# Reading the interface of a TipAS minibinder

The target is a TipAS antibiotic-recognition domain-containing protein from Actinomycetes, possibly just one domain of it. The binder is an 88-residue helical miniprotein.

Target sequence: MSISTIDTEDADRCRRALAEEQAASLAATANWAHVDKDRVHRDWHDLYGEIAAAITAGAQPRDEAVQELIARHHAVVSRFYTPSMDAYLGMALLYAEDEDMRTWHTSYHPRMVEFLGAAIRHYTDTRR

Starting binder: RRELLRRFIRRMRRRLRRIRRRLRRLRRRRRDDDDDEEDEEEEEELEERIARYLVILQQFMRQFPDDELDELLRMASSLLRMIRRLRR

The two are predicted to dock like this:
């Protein structure tokens, strides 16, 4: 299921949750001072490489192996703060909507943004 | 090259400063009892825009020089606090 088919009210709820949880986390953690940014950078690079390989191999967003990659993606995000499922889906919406984020994701694979969006939507749907 | 990163940092700083100016205007209108429903909608839009920038900072954190990253995070955090105060 494509992330682009989320209705407007659900998308707005997700965006609000993202913004609220980001604000709380910055206040609680001295602006994410605890985050090991070198490790995060390396782990995202490795993870996005693995997701790109799965796409090239013909994997589907709902495949169990893909969902395990999404759990790792969620774990990297959770080093900053553990997002609710609404906030996490709100983040996935931004990957598709923001030009810089789209460009970065596309550098790993041409179908990355759409694939990742569908996979995260499935992830959040199965955990509500 | 490294020039592209510097241009990206300058663009984000400029965008956050623009949001700050808009929020200062909204705060004046609230203080003067001139605010309305369009102001509340703008506050929400600005909050979502800041959240977008924070996702970008989260993703690219290591690529920013430490002092630039600290400045951008402080600015974003301050703007979110201002919005929270305006919305109650």
């Amino acid at each position: 299921m494509s992330i682009s088919t989320i209705d407007t009210e659900d998308a707005d709820r997700c965006r609000r949750a993202l913004a609220e949880e980001q604000a709380a986390s910055l206040a609680a953690t001295a602006n994410w001072a605890h985050v090991d940014k070198d490790r995060v950078h390396r782990d995202w690079h490795d993870l996005y490489g693995e997701i790109a390989a799965a796409i090239t191999a013909g994997a589907q967003p709902r495949d169990e192996a893909v969902q395990e990659l999404i759990a790792r993606h969620h774990a990297v995000v959770s080093r900053f703060y553990t997002p609710s499922m609404d906030a996490y889906l709100g983040m996935a919406l931004l990957y598709a909507e923001d030009e810089d984020m789209r460009t970065w994701h596309t550098s790993y694979h041409p179908r990355m943004v759409e694939f990742l969006g569908a996979a995260i939507r499935h992830y959040t749907d199965t955990r509500r | 090259r490294r020039e592209l990163l510097r241009r990206f940092i300058r663009r984000m700083r400029r965008r956050l400063r623009r949001i700050r100016r808009r929020l200062r205007r909204l705060r004046r209108r609230r203080r003067d009892d001139d605010d309305d429903e369009e102001d509340e909608e703008e506050e929400e839009e600005l909050e979502e825009r800041i959240a977008r920038y924070l996702v970008i900072l989260q993703q690219f954190m290591r690529q920013f020089p430490d002092d630039e990253l600290d400045e951008l995070l402080r600015m974003a955090s301050s703007l979110l606090r201002m919005i929270r105060r305006l919305r109650r």

Helix 2 of the binder makes most of the contacts, setting Leu54, Val55, Gln58 and Gln59 against a largely hydrophobic and aromatic target surface. Helix 1 reaches target Asp100, while helix 3 lies along target Ala23, Asn31 and Trp32.

All structures and outcomes here reflect a model's prediction, not laboratory measurement. Each candidate is built from and compared with the reference, the best design so far.

## p.Gln59His/p.Leu80Asn

Gln59, in helix 2, lies against target Trp44, Met101 and Trp104 and hydrogen-bonds to Tyr95. Leu80, in helix 3, touches target Ala23. Predicted binding is stronger, and this candidate becomes the reference.

His59 keeps those contacts and also packs against Tyr95, while Asn80 still meets Ala23. A flat, polar ring plausibly suits these aromatic surroundings, though either change could be responsible.

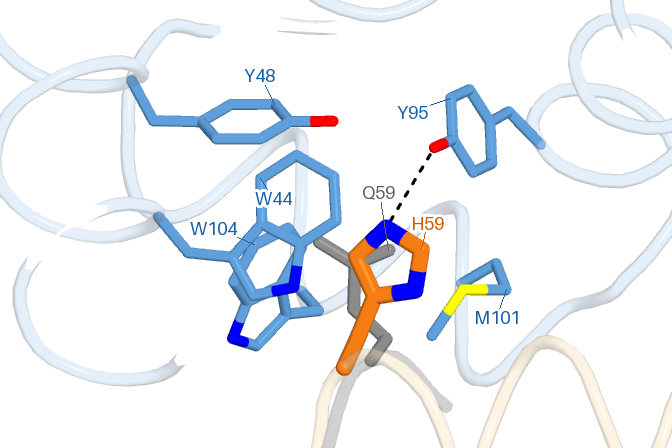
Binder p.Gln59His among target Trp44, Tyr95 and Trp104, with the old side chain gray, the new one orange and target residues blue. These views use one predicted model apiece and draw its polar contacts as dashes; the discussion ignores those that don't recur across predictions.

## p.Arg52Asp/p.Leu54Val

In helix 2, Arg52 rests on target Leu94 and Asp98, and Leu54 on target Gln22, Leu26 and Trp32. The calculation strongly disfavors this pair.

Asp52 loses Asp98, and Val54 no longer reaches Leu26. Repulsion between the two acids and thinner hydrophobic packing may both contribute.

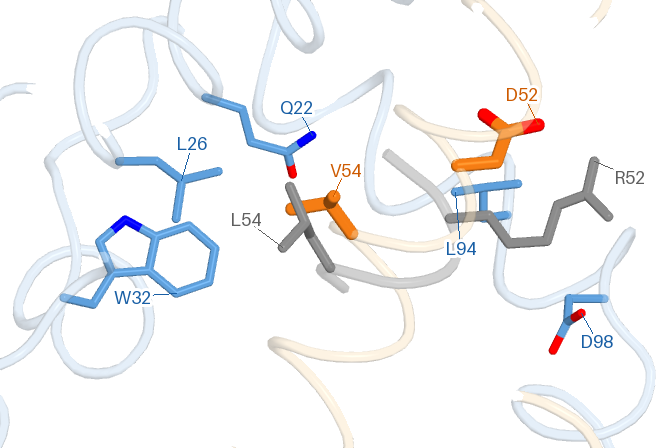
Binder p.Arg52Asp/p.Leu54Val near target Leu26, Trp32, Leu94 and Asp98.

## p.Arg11Ser/p.Ile56Arg

Arg11, in helix 1, forms a salt bridge with target Asp100, and Ile56, in helix 2, touches target Met101. Predicted binding is much weaker.

Ser11 has no lasting contact, while Arg56 pairs with both Asp98 and Asp100. The new salt bridges may not repay the loss of the old one, or the cost of placing a charge against Met101.

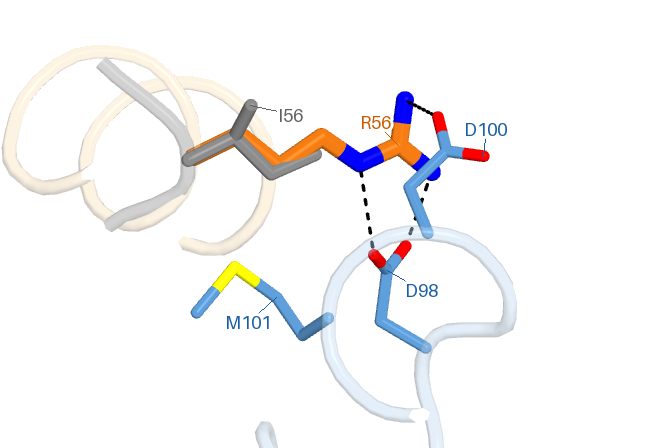
Binder p.Ile56Arg beside target Asp98, Asp100 and Met101.

## p.Phe8Arg/p.Leu54Trp

Phe8, in helix 1, leans on target Asp100, while Leu54 sits among target Gln22, Leu26 and Trp32. The predicted effect is strongly negative.

Arg8 only grazes Asp100. Trp54 keeps leucine's partners and adds Ala23, but its large, rigid ring may fit the space poorly.

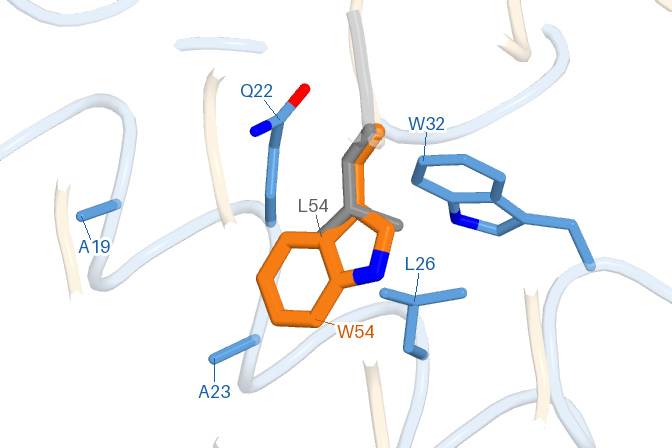
Binder p.Leu54Trp among target Gln22, Ala23, Leu26 and Trp32.

## p.Ile56Leu/p.Arg62Lys

Ile56 contacts target Met101. Arg62, late in helix 2, touches target Lys37, forms a salt bridge with Asp38 and hydrogen-bonds to His41. Predicted binding is essentially unchanged, so the reference stays.

Leu56 still meets Met101, and Lys62 retains the salt bridge without the hydrogen bond. Both changes conserve the basic chemistry, which probably explains the tolerance.

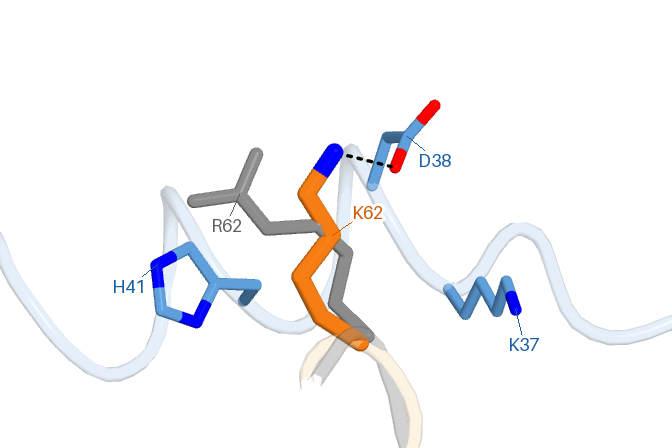
Binder p.Arg62Lys near target Lys37, Asp38 and His41.

## p.Phe8Arg/p.Asp66Asn

Phe8 rests against target Asp100, and Asp66, in helix 3, pairs with target Lys37. The calculation has no clear preference.

Asn66 substitutes a hydrogen bond for the salt bridge, and Arg8 again makes little contact. Because Arg8 is tolerated here, Trp54 is the likelier cause of the earlier setback.

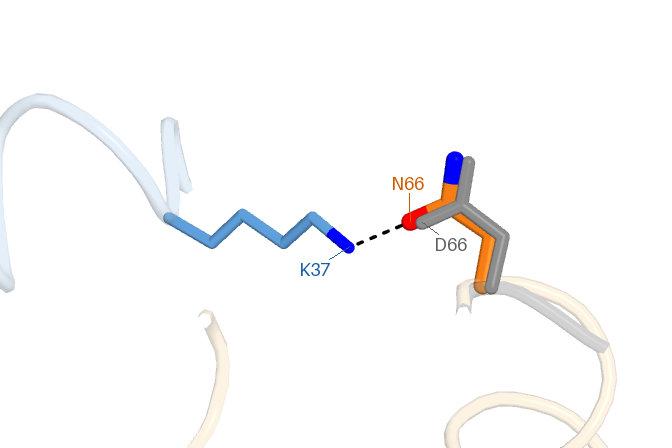
Binder p.Asp66Asn beside target Lys37.

## p.Leu54Phe/p.Arg62His

Leu54 touches target Gln22, Leu26 and Trp32, and Arg62 engages target Lys37, Asp38 and His41. Together, the changes are predicted to impair binding.

Phe54 loses Gln22, and His62 keeps only His41. Helix 3 also loses contacts with target Trp32 and Ala23, suggesting that the ring at 54 disturbs nearby packing, although His62 could contribute.

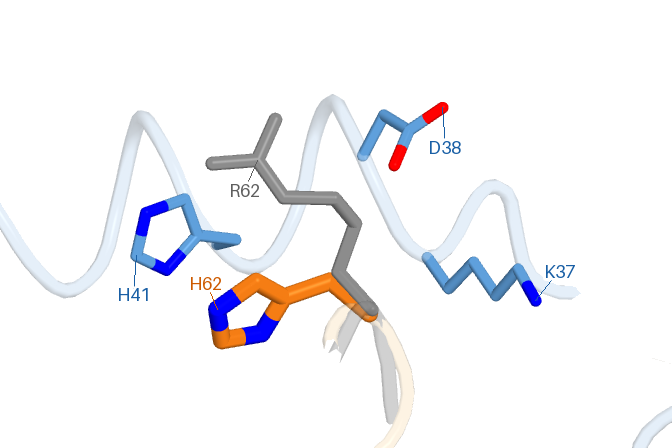
Binder p.Arg62His near target Lys37, Asp38 and His41.

## p.Gln58Met/p.Arg84Gln

Gln58, in helix 2, contacts target Trp32 and Phe80 and has a backbone hydrogen bond to Trp44. Arg84, in helix 3, has no stable partner in this reference. The predicted effect is neutral.

Met58 keeps those interactions and adds packing with target Trp44, Val77 and Met91, while Gln84 stays free. The contacts do not explain why this brings no gain.

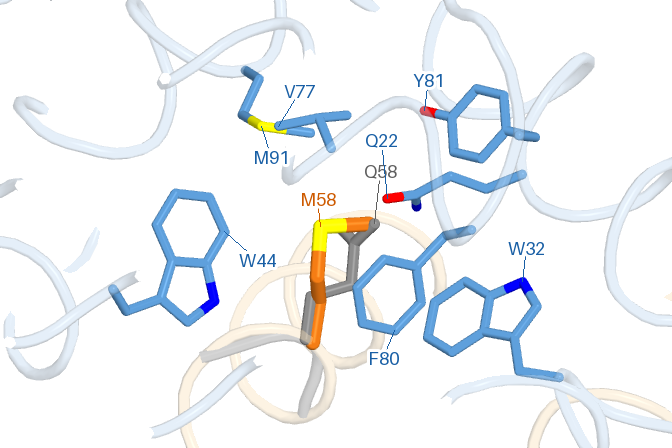
Binder p.Gln58Met among target Trp32, Trp44, Val77, Phe80 and Met91.

## p.Arg15Lys/p.Asp66Ala

Binder Arg15, in helix 1, just brushes target Asp100, and Asp66 forms its salt bridge with target Lys37. By the model, the candidate is about as likely to bind as the reference.

Neither new residue holds a contact. The Lys37 bridge appears dispensable, perhaps because water competes well for such charges.

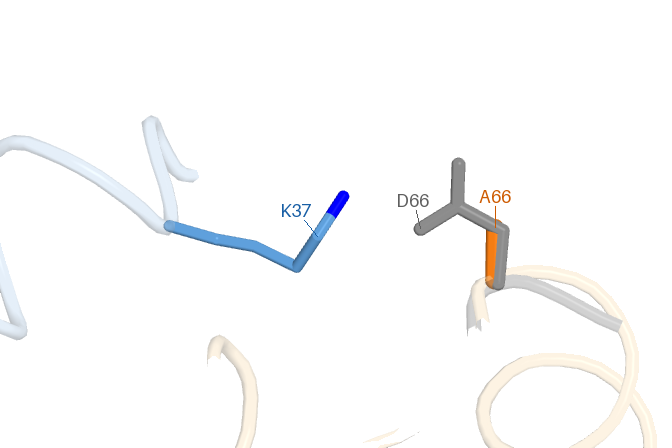
Binder p.Asp66Ala near target Lys37.

## p.Glu47Ala/p.Phe60Tyr

In helix 2, Glu47 touches target Ala19, and Phe60 lies on target Met101 and Trp104. This pair is predicted to improve binding and joins His59 and Asn80 in the new reference.

Tyr60 preserves the ring packing and hydrogen-bonds to the backbone of target Asp100 and Trp104. Ala47 scarcely reaches Ala19, but salt bridges appear from binder Glu44 to target Arg16 and from binder Arg15 to target Asp100. Either the added hydroxyl or these charge pairs could explain the gain.

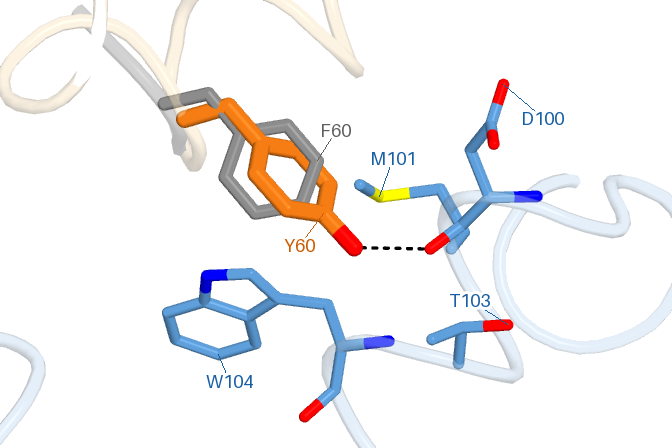
Binder p.Phe60Tyr beside target Asp100, Met101 and Trp104.

## p.Glu48Gln/p.Leu54Phe

Glu48, in helix 2, rests on target Arg15, and Leu54 on target Gln22, Leu26 and Trp32. The model rates this candidate less likely to bind.

Gln48 keeps its contact, whereas Phe54 again loses Gln22, and binder Glu44 loses its salt bridge. With phenylalanine, tryptophan and valine all appearing in disfavored candidates, position 54 seems to prefer leucine's size and shape.

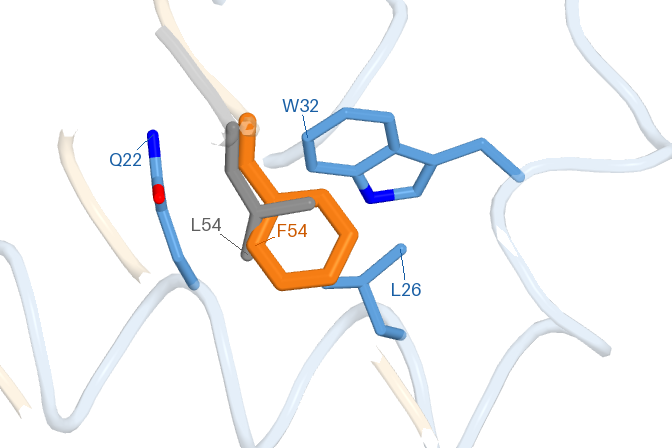
Binder p.Leu54Phe among target Gln22, Leu26 and Trp32.

## p.Glu48Trp/p.Tyr60Val

Glu48 touches target Arg15, while Tyr60 packs and hydrogen-bonds around target Asp100, Met101 and Trp104. Predicted binding stays about level.

Trp48 spreads onto target Leu18 and Leu94 and hydrogen-bonds to Glu97. Val60 retains only its packing on Trp104. A gain at one site may offset a loss at the other, or neither may matter much.

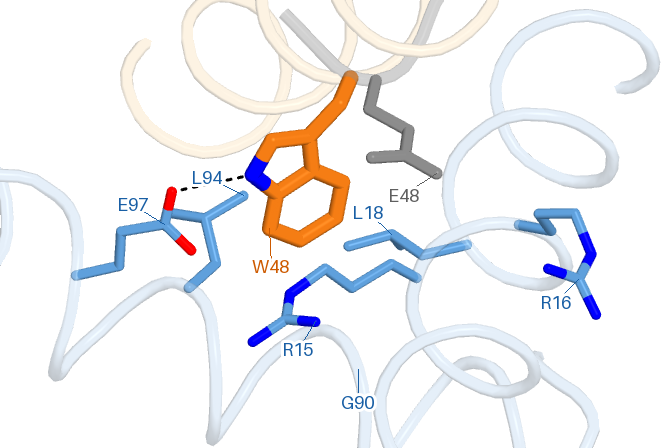
Binder p.Glu48Trp near target Arg15, Leu18, Leu94 and Glu97.

## p.Arg52Lys/p.Ser77Ala

Arg52 lies on target Leu94 and, in this reference, forms a salt bridge with Asp98. Ser77, in helix 3, hydrogen-bonds to target Asn31. The calculation finds little difference.

Both polar links disappear, but Lys52 still packs against Leu94 and Asp98. A long, positive side chain seems sufficient there.

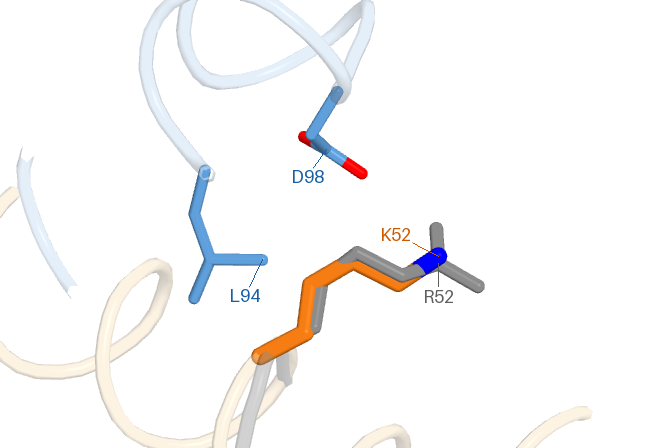
Binder p.Arg52Lys beside target Leu94 and Asp98.

## p.Asp39Glu/p.Arg62Gly

Asp39, in helix 2, makes no lasting target contact. Arg62 touches target His41 and pairs with Asp38. There is no appreciable predicted effect.

Glu39 remains unengaged, and Gly62 gives up the salt bridge. Arginine therefore seems to contribute little here, which points further toward Phe54 in the candidate that carried His62.

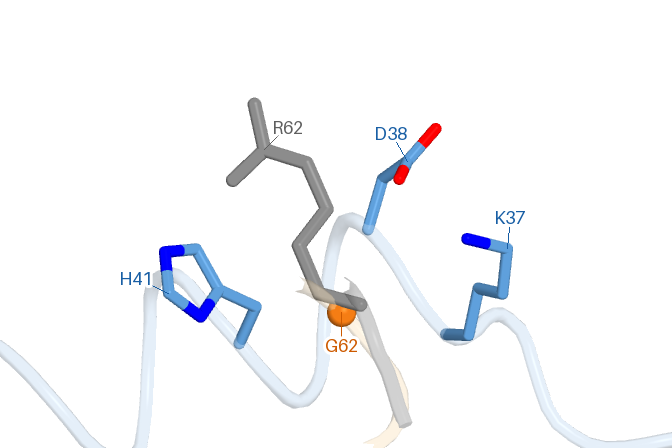
Binder p.Arg62Gly near target Lys37, Asp38 and His41.

## p.Arg24Glu/p.Arg52Lys

Arg24, in helix 1, has no steady partner on the target, while Arg52 engages target Leu94 and Asp98. The candidate is neither favored nor disfavored.

Lys52 again keeps the packing without the salt bridge. Glu24 stays clear of the target, which probably makes the charge reversal harmless.

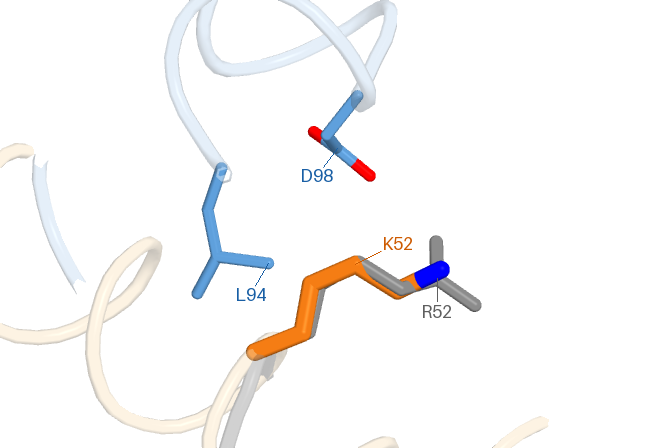
Binder p.Arg52Lys against target Leu94 and Asp98.

## p.Ile56Val/p.Arg62Gly

Ile56 now touches target Asp98, Asp100 and Met101, and Arg62 contacts target Asp38 and His41. Predicted binding hardly moves.

Val56 loses Asp98 but keeps the other two, and Gly62 only skims the surface. A smaller aliphatic residue apparently covers Met101 adequately.

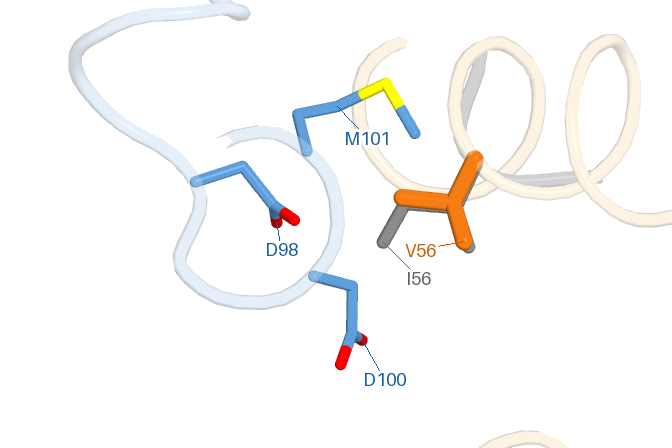
Binder p.Ile56Val beside target Asp98, Asp100 and Met101.

## p.Ile56Asn/p.His59Val

Ile56 lies by target Asp98, Asp100 and Met101. His59 sits among target Trp44, Tyr95, Met101 and Trp104, hydrogen-bonding to Tyr95. By the model, binding is about equally likely.

Asn56 hydrogen-bonds to Asp98 and still touches Met101. Val59 keeps all but Tyr95, which binder Val55 now contacts. Compact packing at 59 may thus matter more than the hydrogen bond.

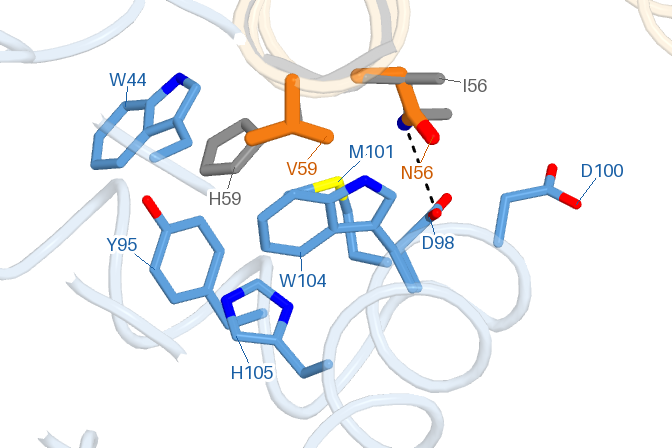
Binder p.Ile56Asn/p.His59Val near target Trp44, Tyr95, Asp98, Met101 and Trp104.

## p.His59Met/p.Arg74Glu

His59 occupies its site beside target Trp44, Tyr95 and Trp104, while Arg74, in helix 3, grazes target Asn31. The changes are predicted to impair binding severely.

Met59 leaves both tryptophans and instead meets target Gln22, Met91 and Leu94, keeping Tyr95 and Met101. Glu74 holds no contact. Losing the tryptophans, which glutamine, histidine and valine all touch, is a likely cause, though the charge reversal is not tested alone.

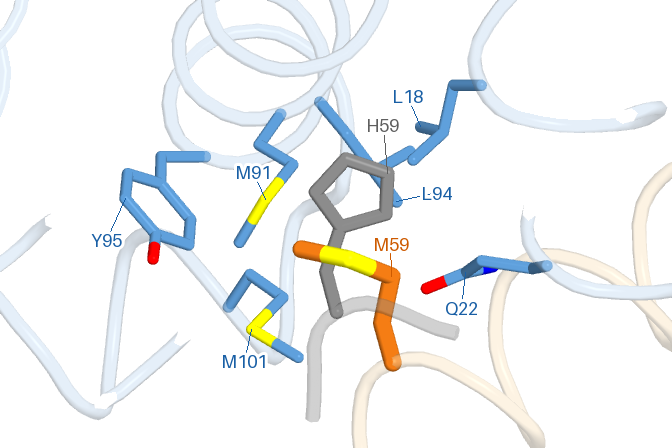
Binder p.His59Met near target Gln22, Met91, Leu94 and Tyr95, with the old binder overlaid on the new pose.

## p.Val55Glu/p.Ile56Lys

Val55, in helix 2, nestles against target Leu18, Met91, Leu94 and Met101, and Ile56 touches target Asp98, Asp100 and Met101. Predicted binding is weaker.

The binder adopts a different pose, with Glu55 only brushing target Ala19 and Gln22, and Lys56 pairing with Asp98. Burying a carboxylate in valine's hydrophobic site would be costly, which may drive the shift.

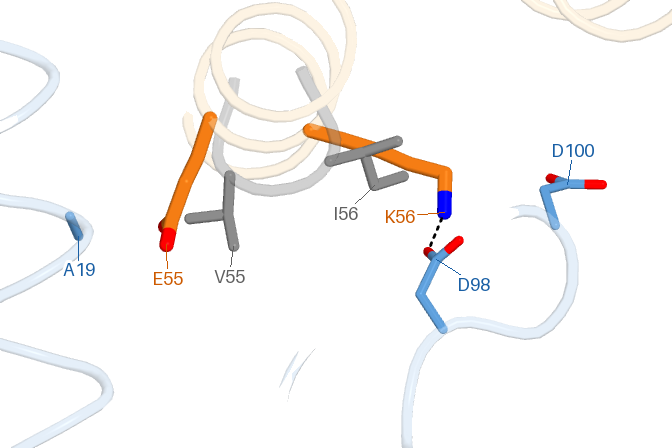
Binder p.Val55Glu/p.Ile56Lys near target Ala19, Asp98 and Asp100, with the old binder overlaid on the new pose.

## The final design

The best design carries p.Glu47Ala/p.Gln59His/p.Phe60Tyr/p.Leu80Asn. The calculation strongly favors it over the start and is confident in its interface.

Final binder: RRELLRRFIRRMRRRLRRIRRRLRRLRRRRRDDDDDEEDEEEEEELAERIARYLVILQHYMRQFPDDELDELLRMASSLNRMIRRLRR

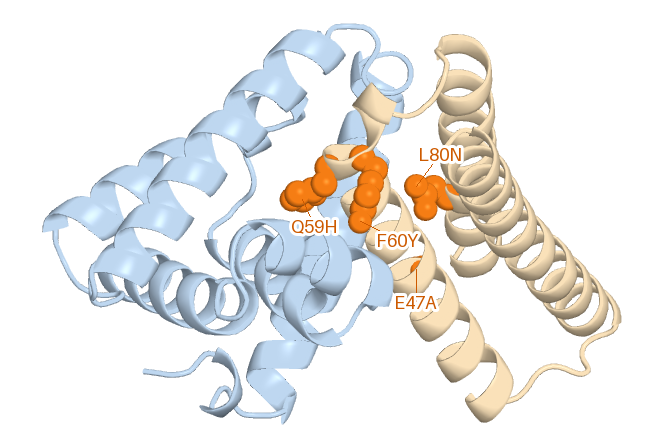
The final complex, with the target pale blue, the binder pale orange and side chains that differ from the start as orange spheres.

## What this target wants

The predictions favor an interface carried by binder helix 2, although the paired changes leave individual contributions uncertain. They favor leucine at 54 against target Leu26 and Trp32, and a hydrophobic residue such as valine at 55. Position 59 suits a compact side chain, such as histidine, that stays against target Trp44 and Trp104. Tyrosine at 60 offers both packing and backbone hydrogen bonds, and accompanies Ala47 in the best design.

Near target Asp98 and Asp100, the predictions favor arginine or lysine at 52, a modest uncharged residue at 56, and possibly keeping Arg11. The salt bridges from binder positions 62 and 66 appear optional.

They argue against aromatic rings or valine at 54, acids at 52 or 55, long positive side chains at 56 and methionine at 59. Extra contacts alone do not reliably improve predicted binding.